The target is a type III secretion system chaperone from Verrucomicrobium.

Target sequence: MEFQLLLDYLGKQLGLDTLSLNGNGVASLKFGDDLVVHLEPDPKLPAAHLYAPLCKLNAATRNTLLEPLLIANAFGRGTAGAFFSIDEPQQEVLLGRIFDLNQTEPEALYRHLKDLVSVLVIWRRRLPDLLAKQDAPTEFPLTEPPAGFIRA

Starting minibinder: KYKFYQVNGPSRLNPDDDDDDEEEELELVQDYDDDSLEKLAEAFDSGDDFEAVEEAMDEFFDENFR

In silico complex, binder last:
């Protein structure tokens, strides 16, 4: 499917008059006041990238964030099936997904966009707390017993 | 509720040495709907039920981005 047709569908869902790749081959969408998501077809593969920056990497964020972010990647549990990565030239953490242009339906792209936005919001809200703590808990969220009981 | 609009962005796959992205220094976004955000956070914290996470994400998006 031509990538512009995917963008046309997405633009309609989002209430945009037009949505198209810019001169760099990227379509960039701003939502809220401070979050931007990018769609970019791969020049080498029949694939496209949906991604957004989460934060810059510096000494403080490296020491505090990379382990929690890798834990979130495990099985897609903390990312709703997307993944965190390091854009090494830009020294940024990205949250992203890759989708196959030969098999991706427009509705699936829209769902992936919505999922990515929700994950971005959650992790953006977590950043100040993670950066303020010297020692994040080594465990995942509290282990609660199943409803009913665990005592036996 | 928040809206989407298109902005000009650089390529991360083929980065350009052009720094015309003198982007705005935006303040942090204010509060989202508390109930949908808390449900979303609980779904992520509770573990591995992807169906609950997907429902929470749909609800969060619909409450905040229509």
């Amino acid at each position: 499917m031509e990538f512009q047709l995917l963008l046309d569908y997405l633009g309609k869902q989002l209430g945009l008059d037009t949505l198209s790749l810019n001169g760099n081959g990227v379509a960039s969408l701003k939502f809220g006041d401070d979050l931007v998501v990018h769609l970019e077809p791969d020049p080498k593969l029949p694939a496209a990238h949906l991604y957004a920056p989460l934060c810059k990497l510096n000494a403080a964020t490296r020491n505090t964030l990379l382990e929690p972010l890798l834990i979130a990647n495990a099985f897609g549990r903390g990312t709703a099936g997307a993944f965190f990565s390091i854009d090494e030239p830009q020294q940024e953490v990205l949250l992203g997904r890759i989708f196959d242009l030969n098999q991706t339906e427009p509705e699936a792209l829209y769902r992936h966009l919505k999922d990515l936005v929700s994950v971005l919001v959650i992790w953006r809200r977590r950043l100040p707390d993670l950066l303020a703590k010297q020692d994040a808990p080594t465990e995942f969220p509290l282990t609660e017993p199943p409803a009913g009981f665990i005592r036996a | 509720k928040y809206k989407f609009y298109q902005v000009n962005g650089p390529s991360r796959l083929n980065p350009d040495d052009d720094d015309d992205d003198e982007e705005e220094e935006l303040e942090l976004v204010q509060d989202y709907d508390d109930d949908s955000l808390e449900k979303l956070a609980e779904a992520f914290d509770s573990g591995d039920d992807f169906e609950a996470v997907e429902e929470a994400m749909d609800e969060f998006f619909d409450e905040n981005f229509r």

All structures and outcomes here come from prediction, and none reflects a measured affinity.

The first mutant puts Q6H, R12H and E24Q into the binder, and predicted affinity is essentially unchanged. In a binder loop, R12 forms salt bridges with target D87 and E92. H12 gives these up, but hydrogen-bonds to E92, stays against target Y51 and reaches target L94. H6 adds a hydrogen bond to the backbone of target T18, while Q24 only grazes the target. Gains and losses may cancel, and the starting design remains the baseline.

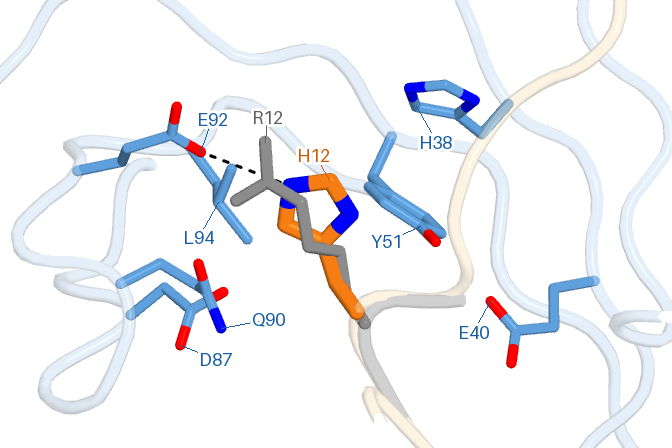
R12H near target Y51, D87, E92 and L94, with the old side chain gray, the new one orange and target residues blue. Throughout, dashed lines are the polar contacts of just the one model drawn; some don't hold up in repeat predictions, and the text doesn't count them.

With L26F, computed binding goes up. The loop leucine lies against target D33 and D34, acidic partners that offer a hydrocarbon little. The phenylalanine instead packs on target P53, L54, C55, K56 and R124, a more hydrophobic surface that probably suits a broad ring. Binder Q30 also picks up a hydrogen bond to the backbone of target D33. This mutant becomes the baseline.

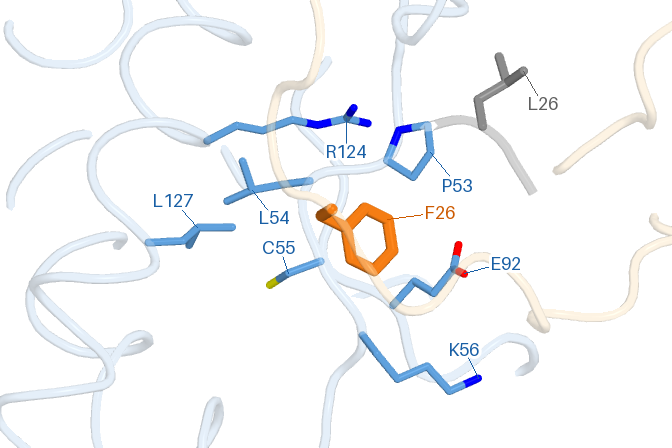
L26F with target P53, L54, C55, K56 and R124, the old binder overlaid on the new pose.

F4I, E24S and L28S together bring a predicted gain. On the binder's strand, I4 covers target L14 and F31 as the phenylalanine did. In the loop, S24 drops the glutamate's contact with target K56, and S28 trades packing on target V121, R124 and R125 for a hydrogen bond to target D34. Removing a negative charge and adding a hydroxyl may help beside this acidic stretch, but no mutation can be credited alone. All three carry forward.

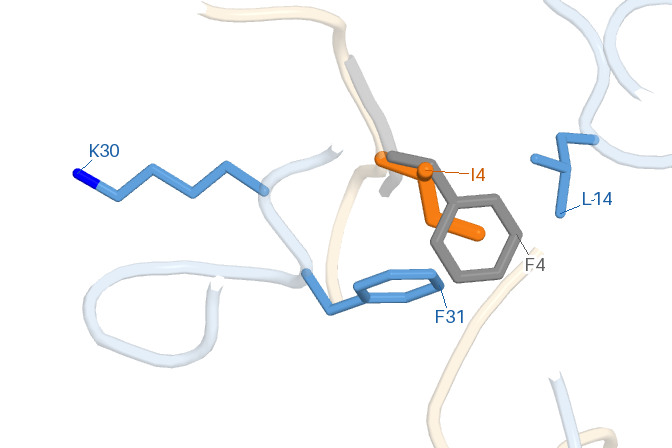
F4I beside target L14, K30 and F31.

The Q30K mutant ranks worse. The binder's glutamine hydrogen-bonds to the backbone of target F31 and D33 and also to D34, whereas the lysine hardly reaches D34. A positive charge might seem a natural partner for aspartates, but this turn apparently needs the amide, which can both donate and accept hydrogen bonds. The baseline keeps Q30.

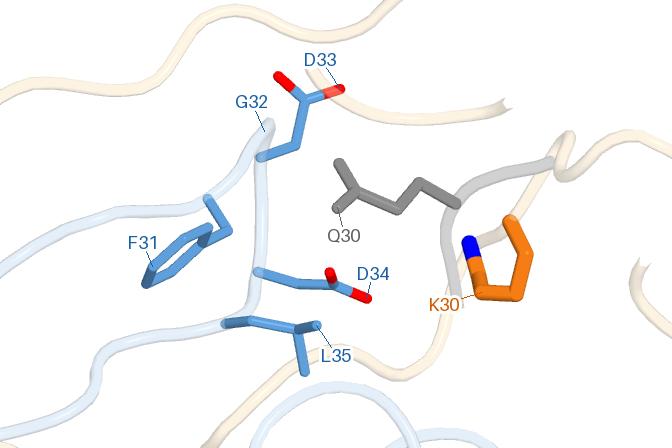
Q30K at the turn formed by target F31, G32, D33 and D34.

For Y32A with F65L, predicted affinity is far lower. In the baseline, binder Y32 rests on target V121, and F65 in the second helix covers target F31 and V117. Shrinking both rings plausibly strips too much hydrophobic contact, but the mutant has no reliable pose in which to check this. Neither mutation is kept.

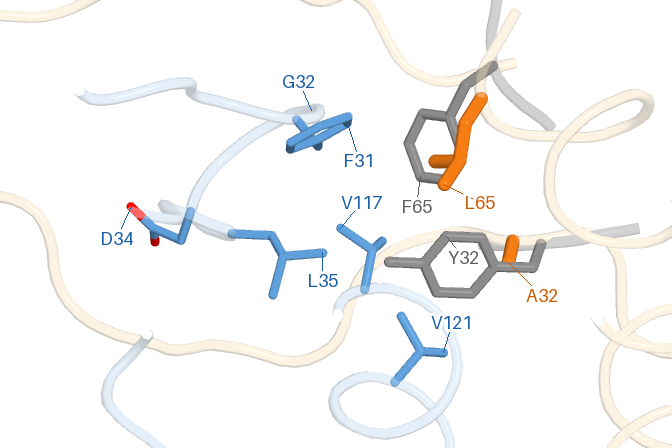
F65L and Y32A with target F31, V117 and V121.

Combining Y32H, L37E and E54V gives a large predicted loss. The first two make the binder more polar where it meets target V121 and R125, and the third removes a negative charge close to target D115. Any relief from that repulsion is evidently not enough. The placement is again too uncertain to assign a cause, and the baseline stands.

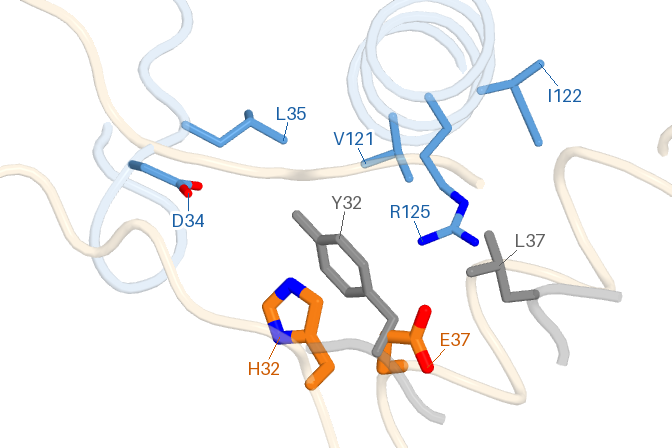
Y32H and L37E near target V121, I122 and R125, the mutant overlaid on the earlier pose.

Computed binding goes down with Y32M alone. Methionine still packs on target V121, so the contacts do not explain the drop. A flexible chain may cover the valine less well than a flat ring, or support the binder's loop less firmly. Y32 stays.

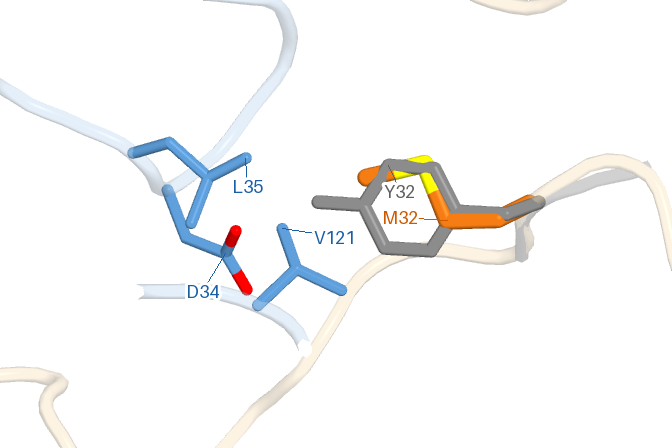
Y32M beside target D34, L35 and V121.

The mutant carrying Y5E, Q6Y and G9E ranks worse. E5 keeps the binder strand's backbone pairing with target K30 but loses the tyrosine's packing on it. Y6 adds contacts with target A27 and N22, and E9 with target S28 and H38, while binder R12 loses its backbone hydrogen bond to target E40. Replacing glycine could strain the loop after the strand, although the three effects cannot be separated. The set is dropped.

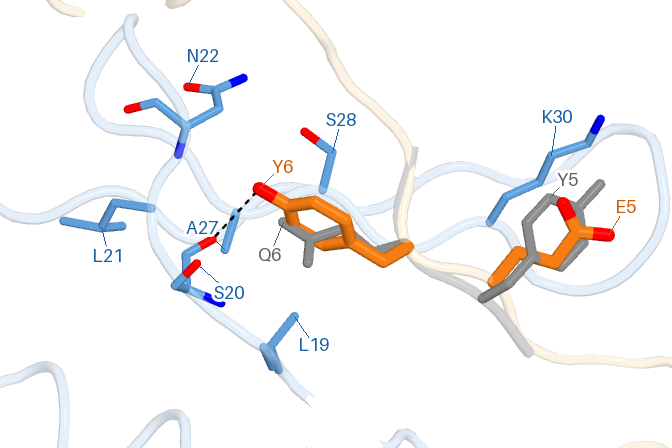
Q6Y and Y5E along target L19, S20, N22, A27 and K30.

With Q6F, V7Q and F44Y, computed binding goes down sharply. F6 packs on target L19, S20 and A27 but loses the glutamine's hydrogen bond to the S20 backbone, and binder N8 lets go of target N22. Q7 keeps the valine's partners, and Y44 in the first helix still meets target G78 and V119. Lost hydrogen bonds or a poorly accommodated hydroxyl may contribute, but the contacts change little for so large a drop. The baseline is retained.

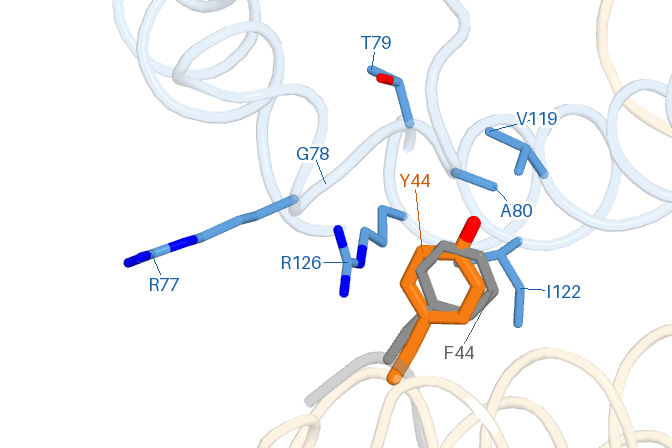
F44Y among target G78, A80, V119 and I122.

Y5W, F26Q and L37D rank far worse as a set. W5 preserves the contacts with target K30, but Q26 makes no lasting contact where phenylalanine covered target P53 through K56. D37 moves from target R125 to V121, binder Y32 loses its hold on that valine, and the pose shifts. Making two hydrophobic positions polar is the likely cause, and none of the three is kept.

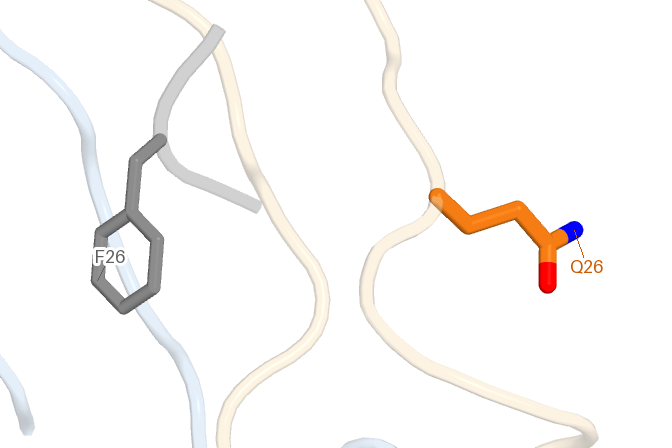
F26Q, with the old binder overlaid on the new pose and no target residues drawn.

Predicted affinity is much lower for Y32R. Arginine only brushes target V121 and R125, and binder V29 loses a backbone hydrogen bond to target D34. Its charge probably suits neither the valine nor the neighboring arginine. Together with the methionine result, this suggests that the position needs the tyrosine's ring rather than just a long side chain, so the baseline holds.

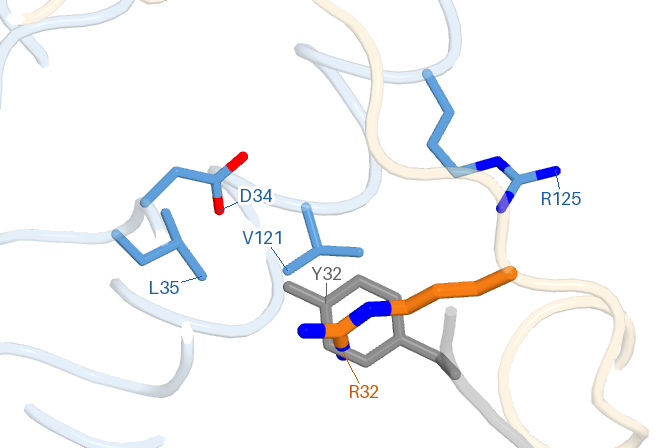
Y32R near target D34, V121 and R125.

Y5L leaves computed binding about level. Leucine loses the tyrosine's packing on target K30 but keeps the backbone hydrogen bonding, which suggests that this strand position works mainly through its main chain. The baseline keeps Y5.

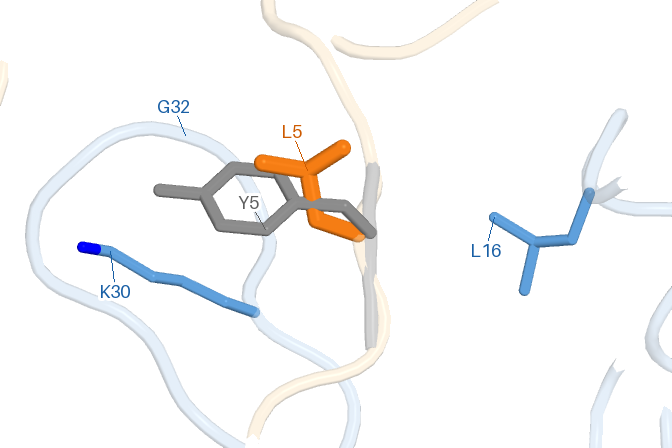
Y5L with target L16, K30 and G32.

A predicted loss follows L13F, E54T and F65L. F13 adds packing on target P43 and a backbone hydrogen bond to target E40, T54 removes the like charge near target D115, and L65 still covers target F31 and V117. However, binder R12 loses its backbone hydrogen bond to target Y51, and binder F61 comes off V117. These disturbances to neighbors may outweigh the local gains, and the mutant is set aside.

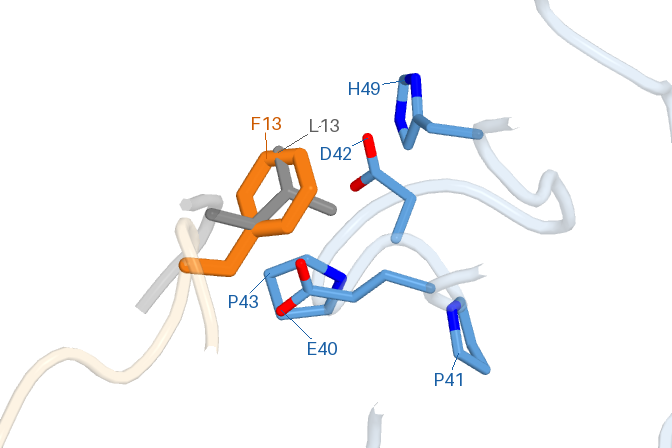
L13F beside target E40, P43 and H49.

Predicted affinity is higher with E25V, L37I and K39R. The loop glutamate only skims target D34 and R124, whereas V25 packs on D34 and makes a backbone hydrogen bond to R124. In the first helix, I37 packs on target R125 as leucine did, and position 39 has no stable target contact before or after. Removing an acid beside D34 is a plausible explanation, though it is not tested alone. This is the new baseline.

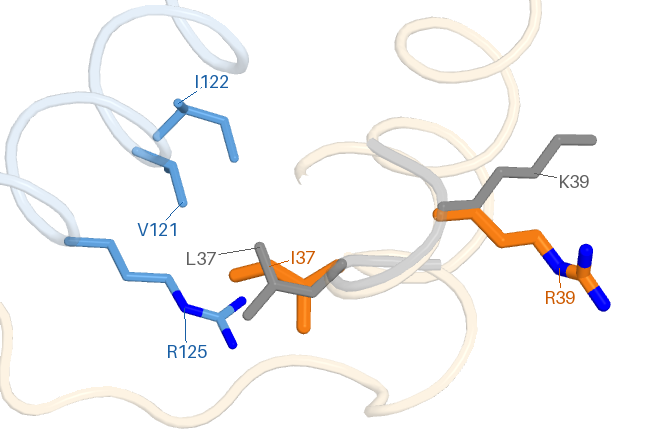
L37I and K39R near target V121, I122 and R125.

E22I with A41V ranks better. Binder E22 has no lasting partner, but I22 packs on target Q90 and hydrogen-bonds to it through the backbone, while binder R12 shifts its packing from Q90 to target L94. In the first helix, V41 packs on target I122, which alanine scarcely reaches. Either added contact could account for the gain, and both mutations join the baseline.

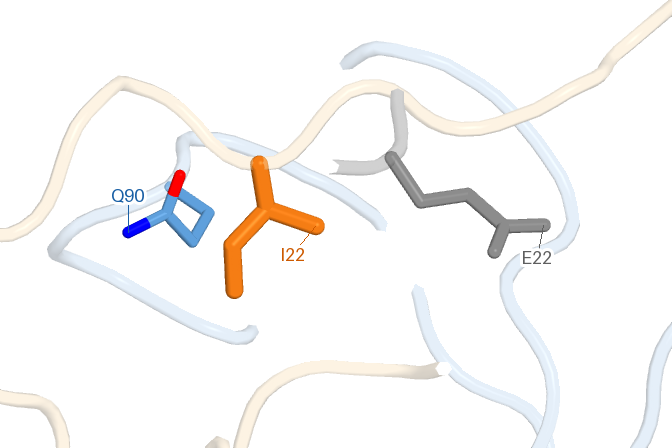
E22I against target Q90, the old binder overlaid on the new pose.

V7I, V29T and I37L make no clear difference to predicted affinity. I7 extends the valine's packing to target V36, T29 makes a backbone hydrogen bond to target D34, and L37 keeps the contact with target R125. These similarly sized side chains seem to be tolerated, and the baseline is unchanged.

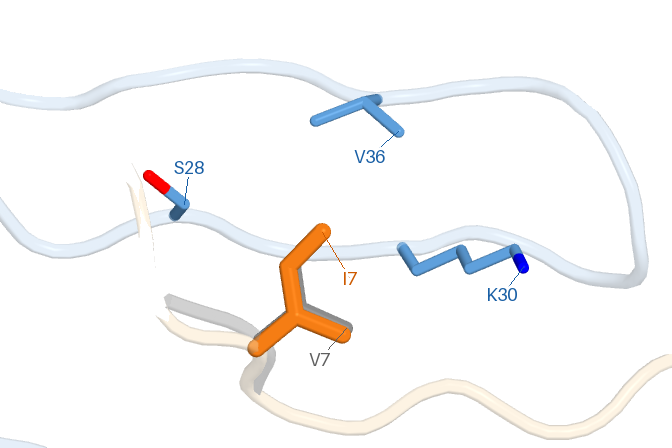
V7I with target S28, K30 and V36.

The best design overall is the baseline reached with E22I and A41V, which also carries F4I, E24S, E25V, L26F, L28S, L37I and K39R. It ranks far better than the start, and its interface is predicted with confidence.

Final sequence: KYKIYQVNGPSRLNPDDDDDDIESVFESVQDYDDDSIERLVEAFDSGDDFEAVEEAMDEFFDENFR

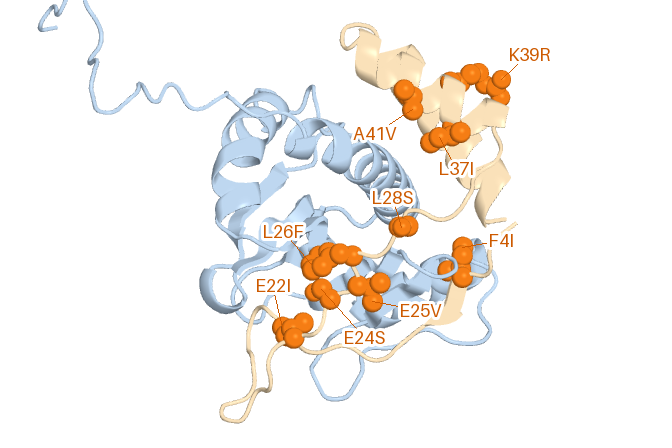
The final complex, with the target pale blue, the binder pale orange and side chains that differ from the start as orange spheres.

The predictions favor a binder that pairs a strand with target S28 through G32, puts a hydrophobic residue at position 4 against target L14 and F31, and follows with a loop reaching target N22, E40 and Y51. Single mutations give the firmest guidance: phenylalanine at binder position 26 for target P53 through K56, glutamine at 30 for the turn at target F31 through D34, and tyrosine at 32 for target V121. Position 5 accepts leucine as well as tyrosine.

Along the target helix from K114 to R126, the best model places hydrophobic side chains at binder positions 37, 40, 41, 44, 57, 60, 61 and 65. Binder D45 and D58 form salt bridges with target R126 and K114, as R12 does with target D87 and E92. Uncharged residues at 22, 24 and 25 also appear in better-ranked designs, though only in combination with other changes.

The predictions argue against lysine at 30 and against methionine or arginine at 32. With less certainty, they also disfavor a polar residue at 26, an acid at 37, leucine at 65 and bulky aromatics at 6.